# Designing a minibinder against a Corallococcus RelE/ParE family toxin

The target is a type II toxin-antitoxin system RelE/ParE family toxin from Corallococcus.

Target sequence: MPIQLHPAATSEIEEVSDWYEDQRQGAGDLLDAAVLRALTDIEEHPDRWPLWPGIRHTPPIRRFLLQDHPFAIPYLIRDESVVVLAFAHLRRRPGYWLPRAHSSR

Starting binder: RRFKKMLLKKLIEQFAENNGLDVDGFDEFIDKAVKFFKLDDEDDMEEFLEAFEKAVGKTVDRAEFFQVLRRYRSILA

All structures and binding effects described here are computed predictions, not measurements.

## Trial 1: R1M/Q14K

In which direction does R1M/Q14K push predicted binding? Upward, and this variant becomes the incumbent.

Binder position 1 loses its backbone hydrogen bond to target E14, but R2, F3 and K4 each gain one. The glutamate plausibly caps the free backbone NH groups that begin the binder's first helix. Binder position 14 makes no lasting contact either way, and neither replacement can be credited alone.

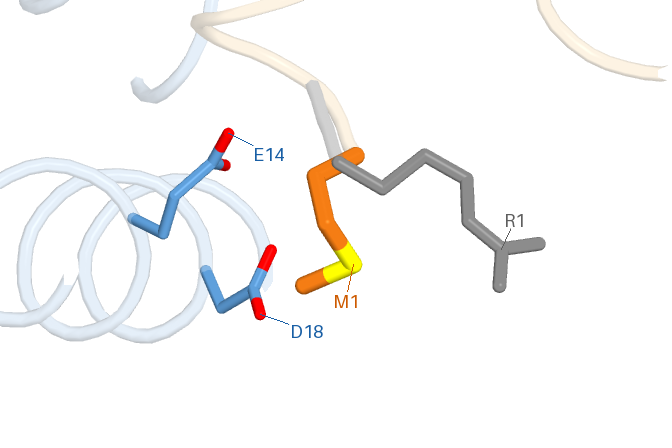
R1M beside target E14 and D18, with the old side chain gray, the new one orange and target residues blue. These views use one predicted model apiece and draw its polar contacts as dashes; the text follows the consensus of the predictions, so the two can differ.

## Trial 2: K4D/A77L

Does K4D/A77L make the binder weaker? Yes, much weaker in the prediction.

Binder K4 rested against target T10 and hydrogen-bonded through its backbone to E14. Aspartate does neither, perhaps because E14 repels it. The binder's last residue also loses its backbone bond to target R105, and R2 sheds several contacts. New bonds to target T40 and I3 apparently cannot compensate.

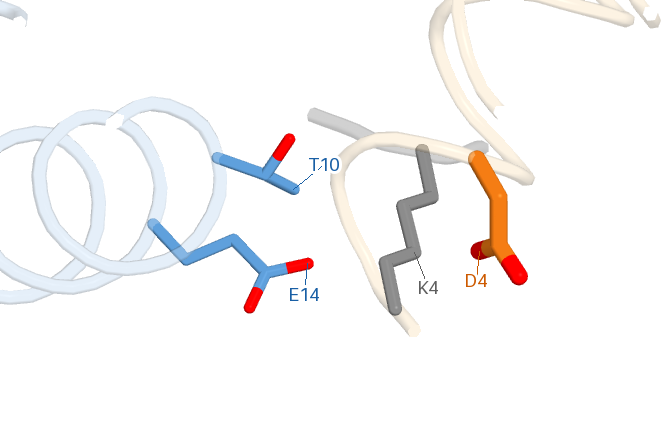
K4D with target T10 and E14.

## Trial 3: F3K/L76A

Would swapping the incumbent for F3K/L76A improve predicted binding? No, it would be a major setback.

The variant has no reliable docked position. Binder F3 sat among target L5, I13, V35 and L36, a hydrophobic patch where a charged lysine should be costly. Binder L76 only grazed the target, so F3K is the likelier cause.

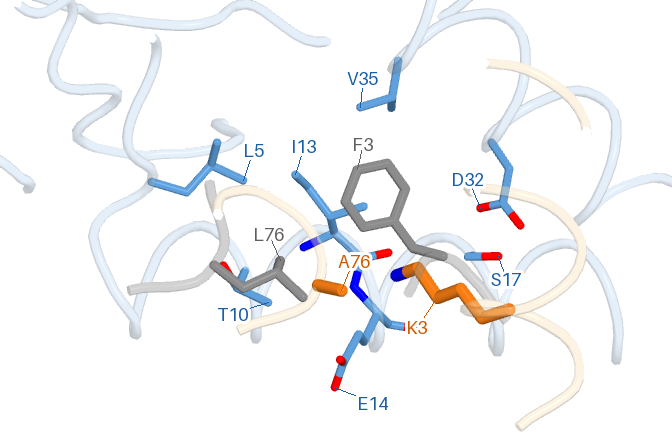
F3K/L76A with target L5, T10, I13, E14, S17, D32 and V35.

## Trial 4: R2K/F3I/M6Y/I75N

Is R2K/F3I/M6Y/I75N bad news for binding? Yes, the prediction is very bad news.

Four interface residues change together, and no convincing complex forms. Lysine keeps the charge of binder R2 but lacks the branched tip suited to engaging target S17, E21 and D29 at once. Isoleucine may underfill the F3 site. The blame cannot be divided.

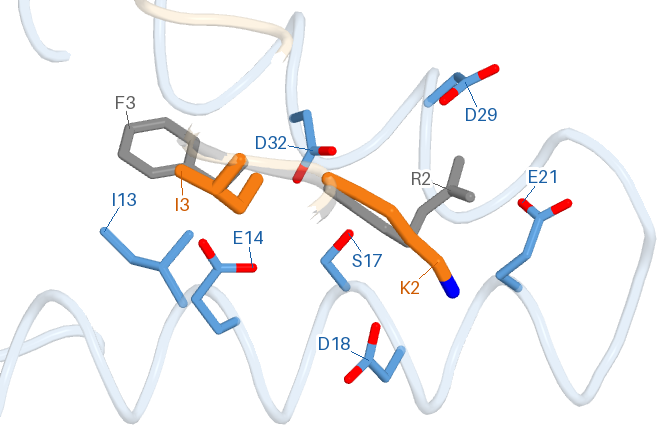
R2K/F3I, laid onto the earlier design's pose, with target I13, E14, S17, D18, E21, D29 and D32.

## Trial 5: L7I/I75L

What is the expected affinity change for L7I/I75L? A large decrease.

Binder position 7 still touches target L36. Position 75 keeps its backbone-to-backbone bond with target L5 and adds packing against I3 and L5. However, binder F3 loses contact with L5 and L36, suggesting that even swapping isomers can unsettle neighboring packing.

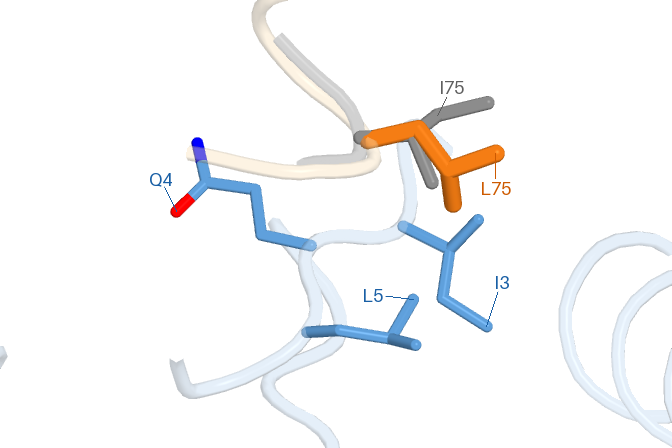
I75L with target I3, Q4 and L5.

## Trial 6: R2Y/R71S

Which way does R2Y/R71S move predicted binding? Sharply downward.

Binder R2 formed salt bridges with target E21 and D29, whereas tyrosine merely brushes D32. Serine at 71 gives up the bridge to target E43, and binder F3 and K4 lose their bonds to E14. Removing two positive charges probably suits this acidic surface poorly.

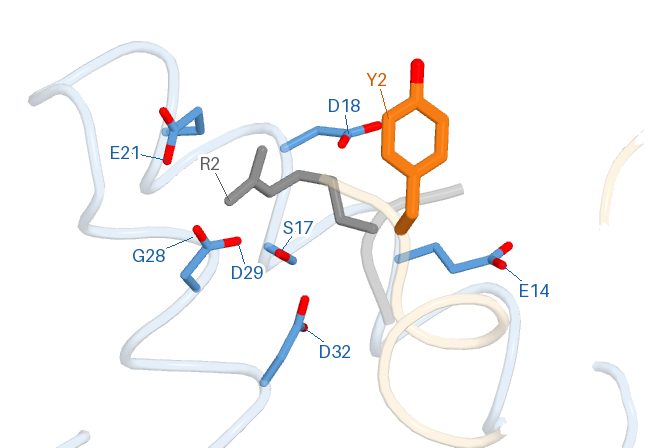
R2Y with target E14, S17, D18, E21, G28, D29 and D32.

## Trial 7: M1N/R2T/F3R/A77W

Does M1N/R2T/F3R/A77W weaken the binder? Yes, severely, according to the model.

No dependable binding arrangement emerges. Threonine cannot make the salt bridges of binder R2, and arginine at 3 brings charge to the hydrophobic patch. Moving the arginine one place along seems no substitute, though the two terminal replacements may also contribute.

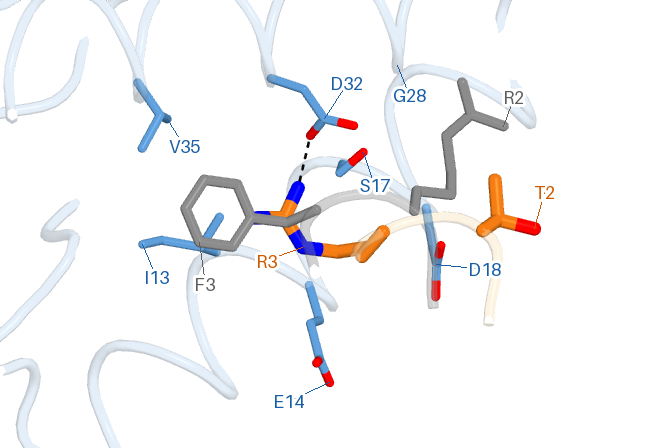
R2T/F3R with target I13, E14, S17, D18, G28, D32 and V35.

## Trial 8: K10S/F29L/R70M/S74D

Would trading the incumbent for K10S/F29L/R70M/S74D help? Yes, it is a predicted improvement, and all four replacements carry forward.

The contacts do not explain the gain. Binder position 10 now only skims target L36, position 74 still grazes I3 and Q4, and positions 29 and 70 have no stable target contact. Binder F3 even loses its packing against target L5.

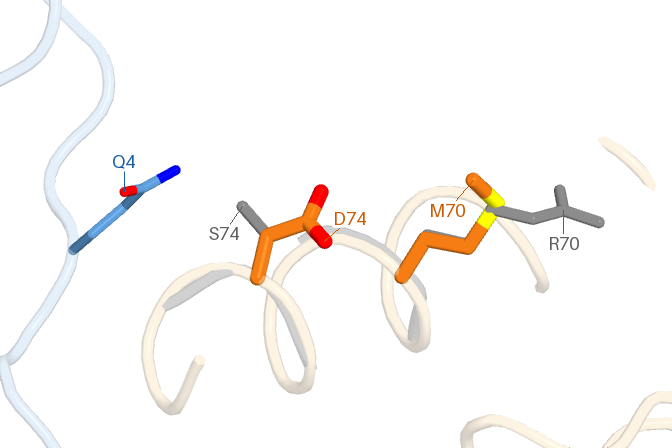
R70M/S74D with target Q4.

## Trial 9: F3W/L7F/R71Q/L76F

Does F3W/L7F/R71Q/L76F spell trouble for binding? Yes, serious trouble is predicted.

The model cannot place this binder with confidence. Larger rings at binder positions 3 and 7 may crowd each other around target L36, which both original residues touched. Glutamine at 71 also removes the charge that paired with target E43.

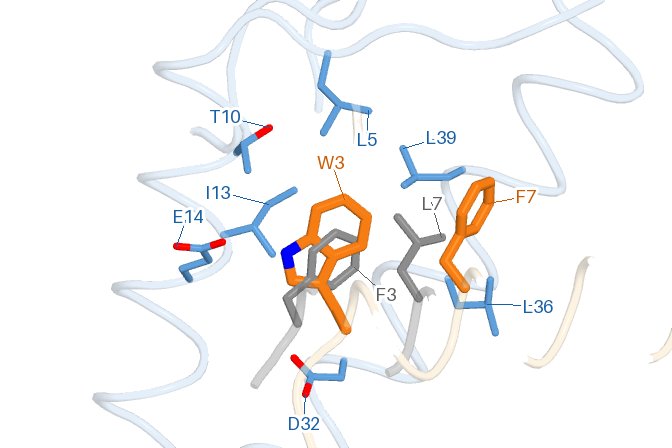
F3W/L7F with target L5, T10, I13, E14, D32, L36 and L39.

## Trial 10: F3I/M6R/I75L/L76F

How is affinity expected to change with F3I/M6R/I75L/L76F? It falls steeply.

Docking is again uncertain. Arginine at binder position 6 might seem a good match for target D29 and D32, which the methionine touched. Any benefit is hidden among the other replacements, including the loss of the F3 ring from the hydrophobic patch.

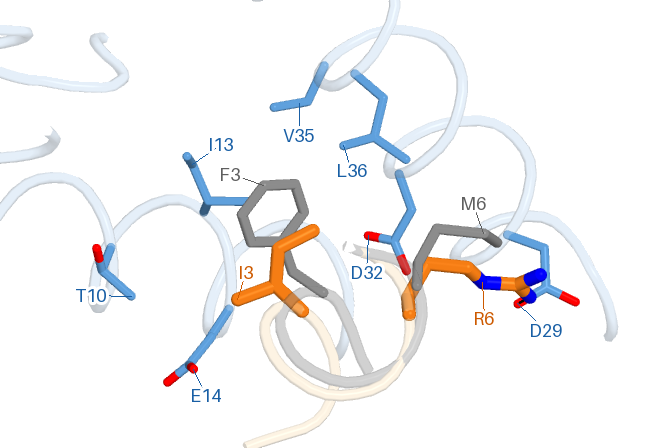
F3I/M6R with target T10, I13, E14, D29, D32, V35 and L36.

## Trial 11: M6L/L7K

In which direction does M6L/L7K push predicted binding? Far downward.

Binder M6 and L7 both lay against target L36, and the variant finds no trustworthy pose. Lysine puts a charge where leucine met leucine, a plausible cause, although branched leucine may also fit position 6 poorly.

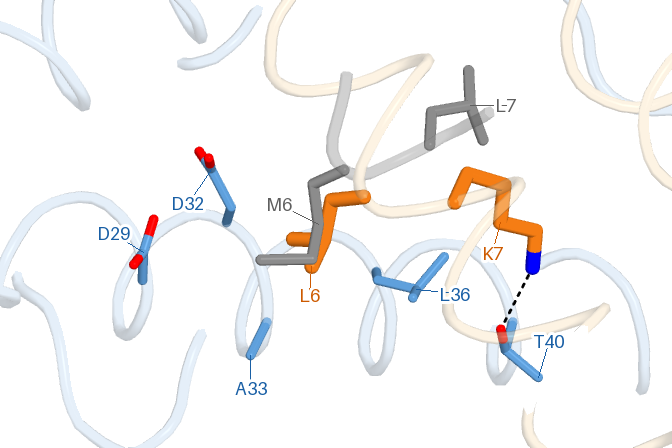
M6L/L7K with target D29, D32, A33, L36 and T40.

## Trial 12: K4I/K5R

Does K4I/K5R make the binder weaker? No, predicted binding is about the same, and the incumbent stays.

Isoleucine at binder position 4 keeps the backbone bond to target E14 and adds packing against T10 and E14. Position 5 remains uninvolved. Position 4 therefore appears not to need a positive charge, and extra contacts need not bring a gain.

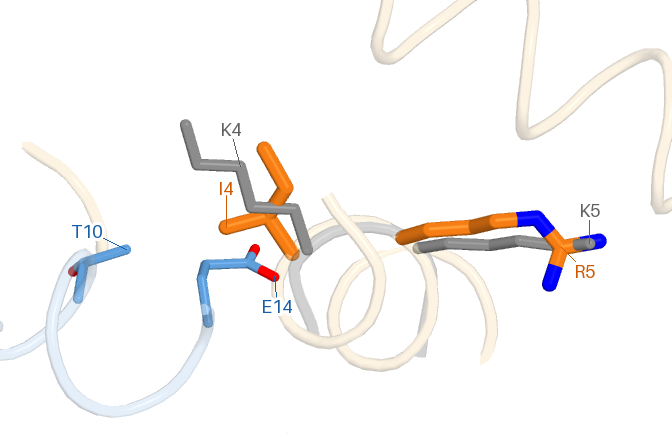
K4I/K5R with target T10 and E14.

## Trial 13: M6S/F36N

Would replacing the incumbent with M6S/F36N improve matters? Yes, predicted binding improves, and this variant takes over.

Binder M6 spread across target D29, D32 and L36. Serine touches only D32 but hydrogen-bonds to it, and a hydroxyl plausibly suits that carboxylate better than a greasy chain. Binder F3 regains target L5. Binder position 36 has no lasting target contact, though F36N could act indirectly.

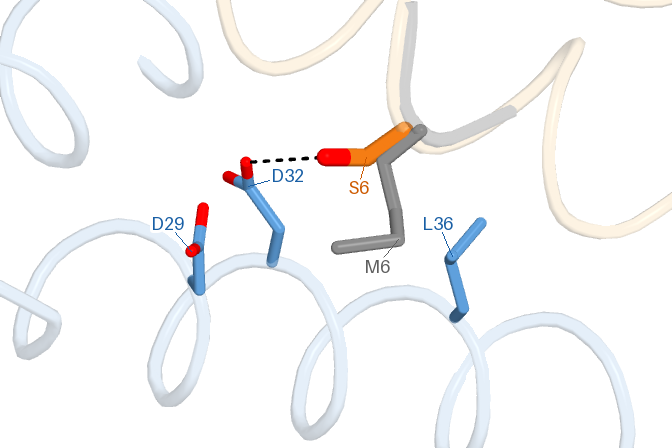
M6S with target D29, D32 and L36.

## Trial 14: K4W/I75L

Is K4W/I75L bad news for binding? Yes, the predicted loss is large.

Tryptophan at binder position 4 adds packing against target T10 and E14 and another hydrogen bond to E14. Leucine at 75 keeps its backbone bond but shifts its packing from target L5 to I3, and binder F3 also loses L5. All three variants containing I75L so far fare badly, which casts suspicion on it without isolating it.

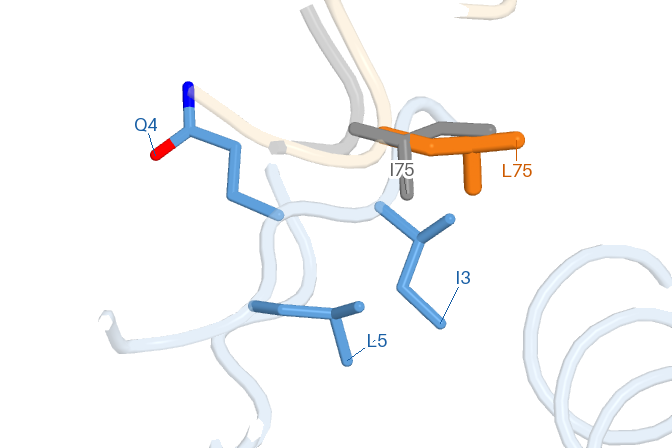
I75L with target I3, Q4 and L5.

## Trial 15: R2Q/R71Q

What affinity change is expected for R2Q/R71Q? A steep decrease.

The binder's glutamines still form hydrogen bonds, from position 2 to target D29 and D32 and from 71 to E43. Yet the salt bridges are gone, as is the bond from position 2 to target E14. Neutral hydrogen bonds seem a poor substitute for charge at one or both sites.

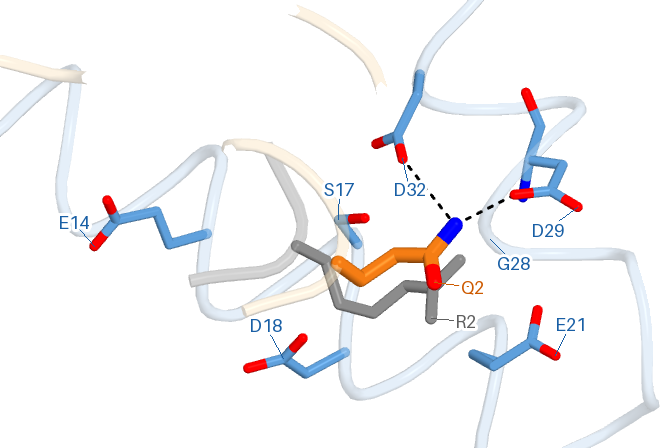
R2Q with target E14, S17, D18, E21, G28, D29 and D32.

## Trial 16: F3Q/K4N/R71K/A77K

Where does F3Q/K4N/R71K/A77K send predicted binding? A long way down.

No credible complex is found. Polar glutamine is probably a poor stand-in for binder F3 against target I13, V35 and L36. With so much changed, the trial cannot show whether lysine would serve at binder position 71.

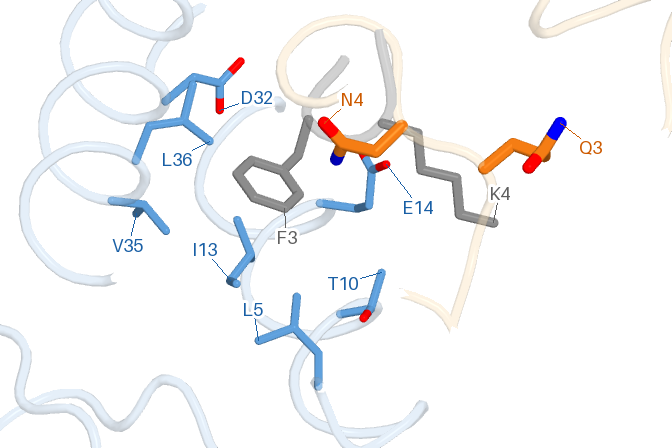
F3Q/K4N, laid onto the earlier design's pose, with target L5, T10, I13, E14, D32, V35 and L36.

## Trial 17: L7A/D74E

Does L7A/D74E weaken the binder? Yes, it is predicted to be weaker.

Alanine at binder position 7 scarcely reaches target L36, and binder F3 and I75 both lose their packing against L5. Glutamate at 74 only brushes target P2, I3 and Q4. Thinner hydrophobic packing is the likelier explanation.

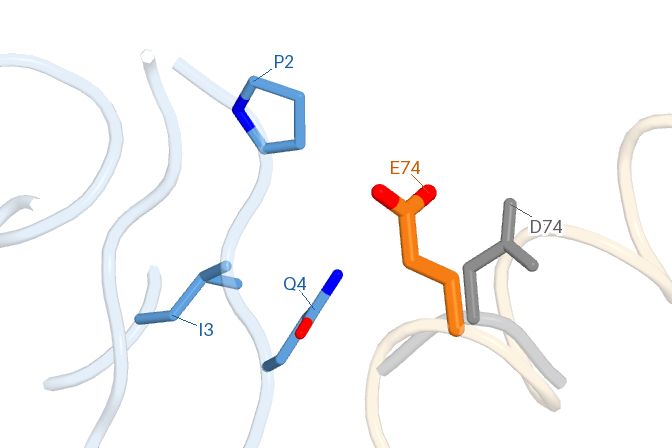
D74E with target P2, I3 and Q4.

## Trial 18: M1H/S6M

Would swapping the incumbent for M1H/S6M improve predicted binding? No, it would be a setback.

Methionine at binder position 6 recovers its contacts with target D29 and L36 but forfeits the hydrogen bond to D32. Histidine at 1 loses the backbone bond that M1 makes to target E14 in the incumbent. The result fits a preference for serine at 6, although M1H may share the blame.

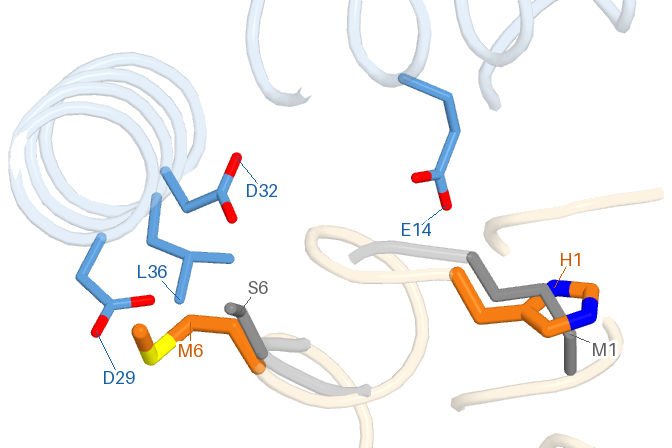
M1H/S6M with target E14, D29, D32 and L36.

## The best design and what the target wants

The best design comes from trial 13 and carries R1M/M6S/K10S/Q14K/F29L/F36N/R70M/S74D. It is predicted to bind far better than the starting binder, with a confidently modelled interface.

Final binder: MRFKKSLLKSLIEKFAENNGLDVDGFDELIDKAVKNFKLDDEDDMEEFLEAFEKAVGKTVDRAEFFQVLMRYRDILA

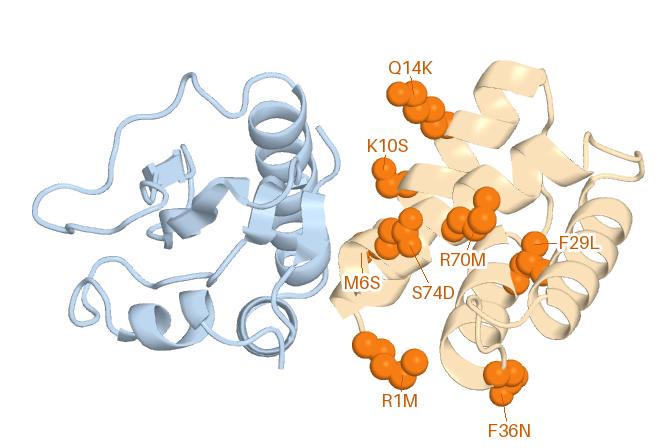
The whole final complex, with the target pale blue, the binder pale orange and side chains that differ from the start as orange spheres.

The predictions favor an interface led by the start of the binder's first helix. Binder positions 1 to 4 offer backbone hydrogen bonds to target E14, and R2 engages S17, E21 and D29. F3 fills the hydrophobic patch of target L5, I13, V35 and L36, with binder L7 alongside on L36. A small polar serine at 6 suits target D32. From the binder's fourth helix, R71 pairs with target E43, while I75 packs against L5 and bonds to its backbone.

Because replacements always came in groups, preferences at single positions remain inferences. The predictions argue against removing either interface arginine, replacing F3, L7 or I75 even with similar residues, or placing aspartate at binder position 4. They favor keeping these anchors and exploring around them, without assuming that more contacts will raise predicted affinity.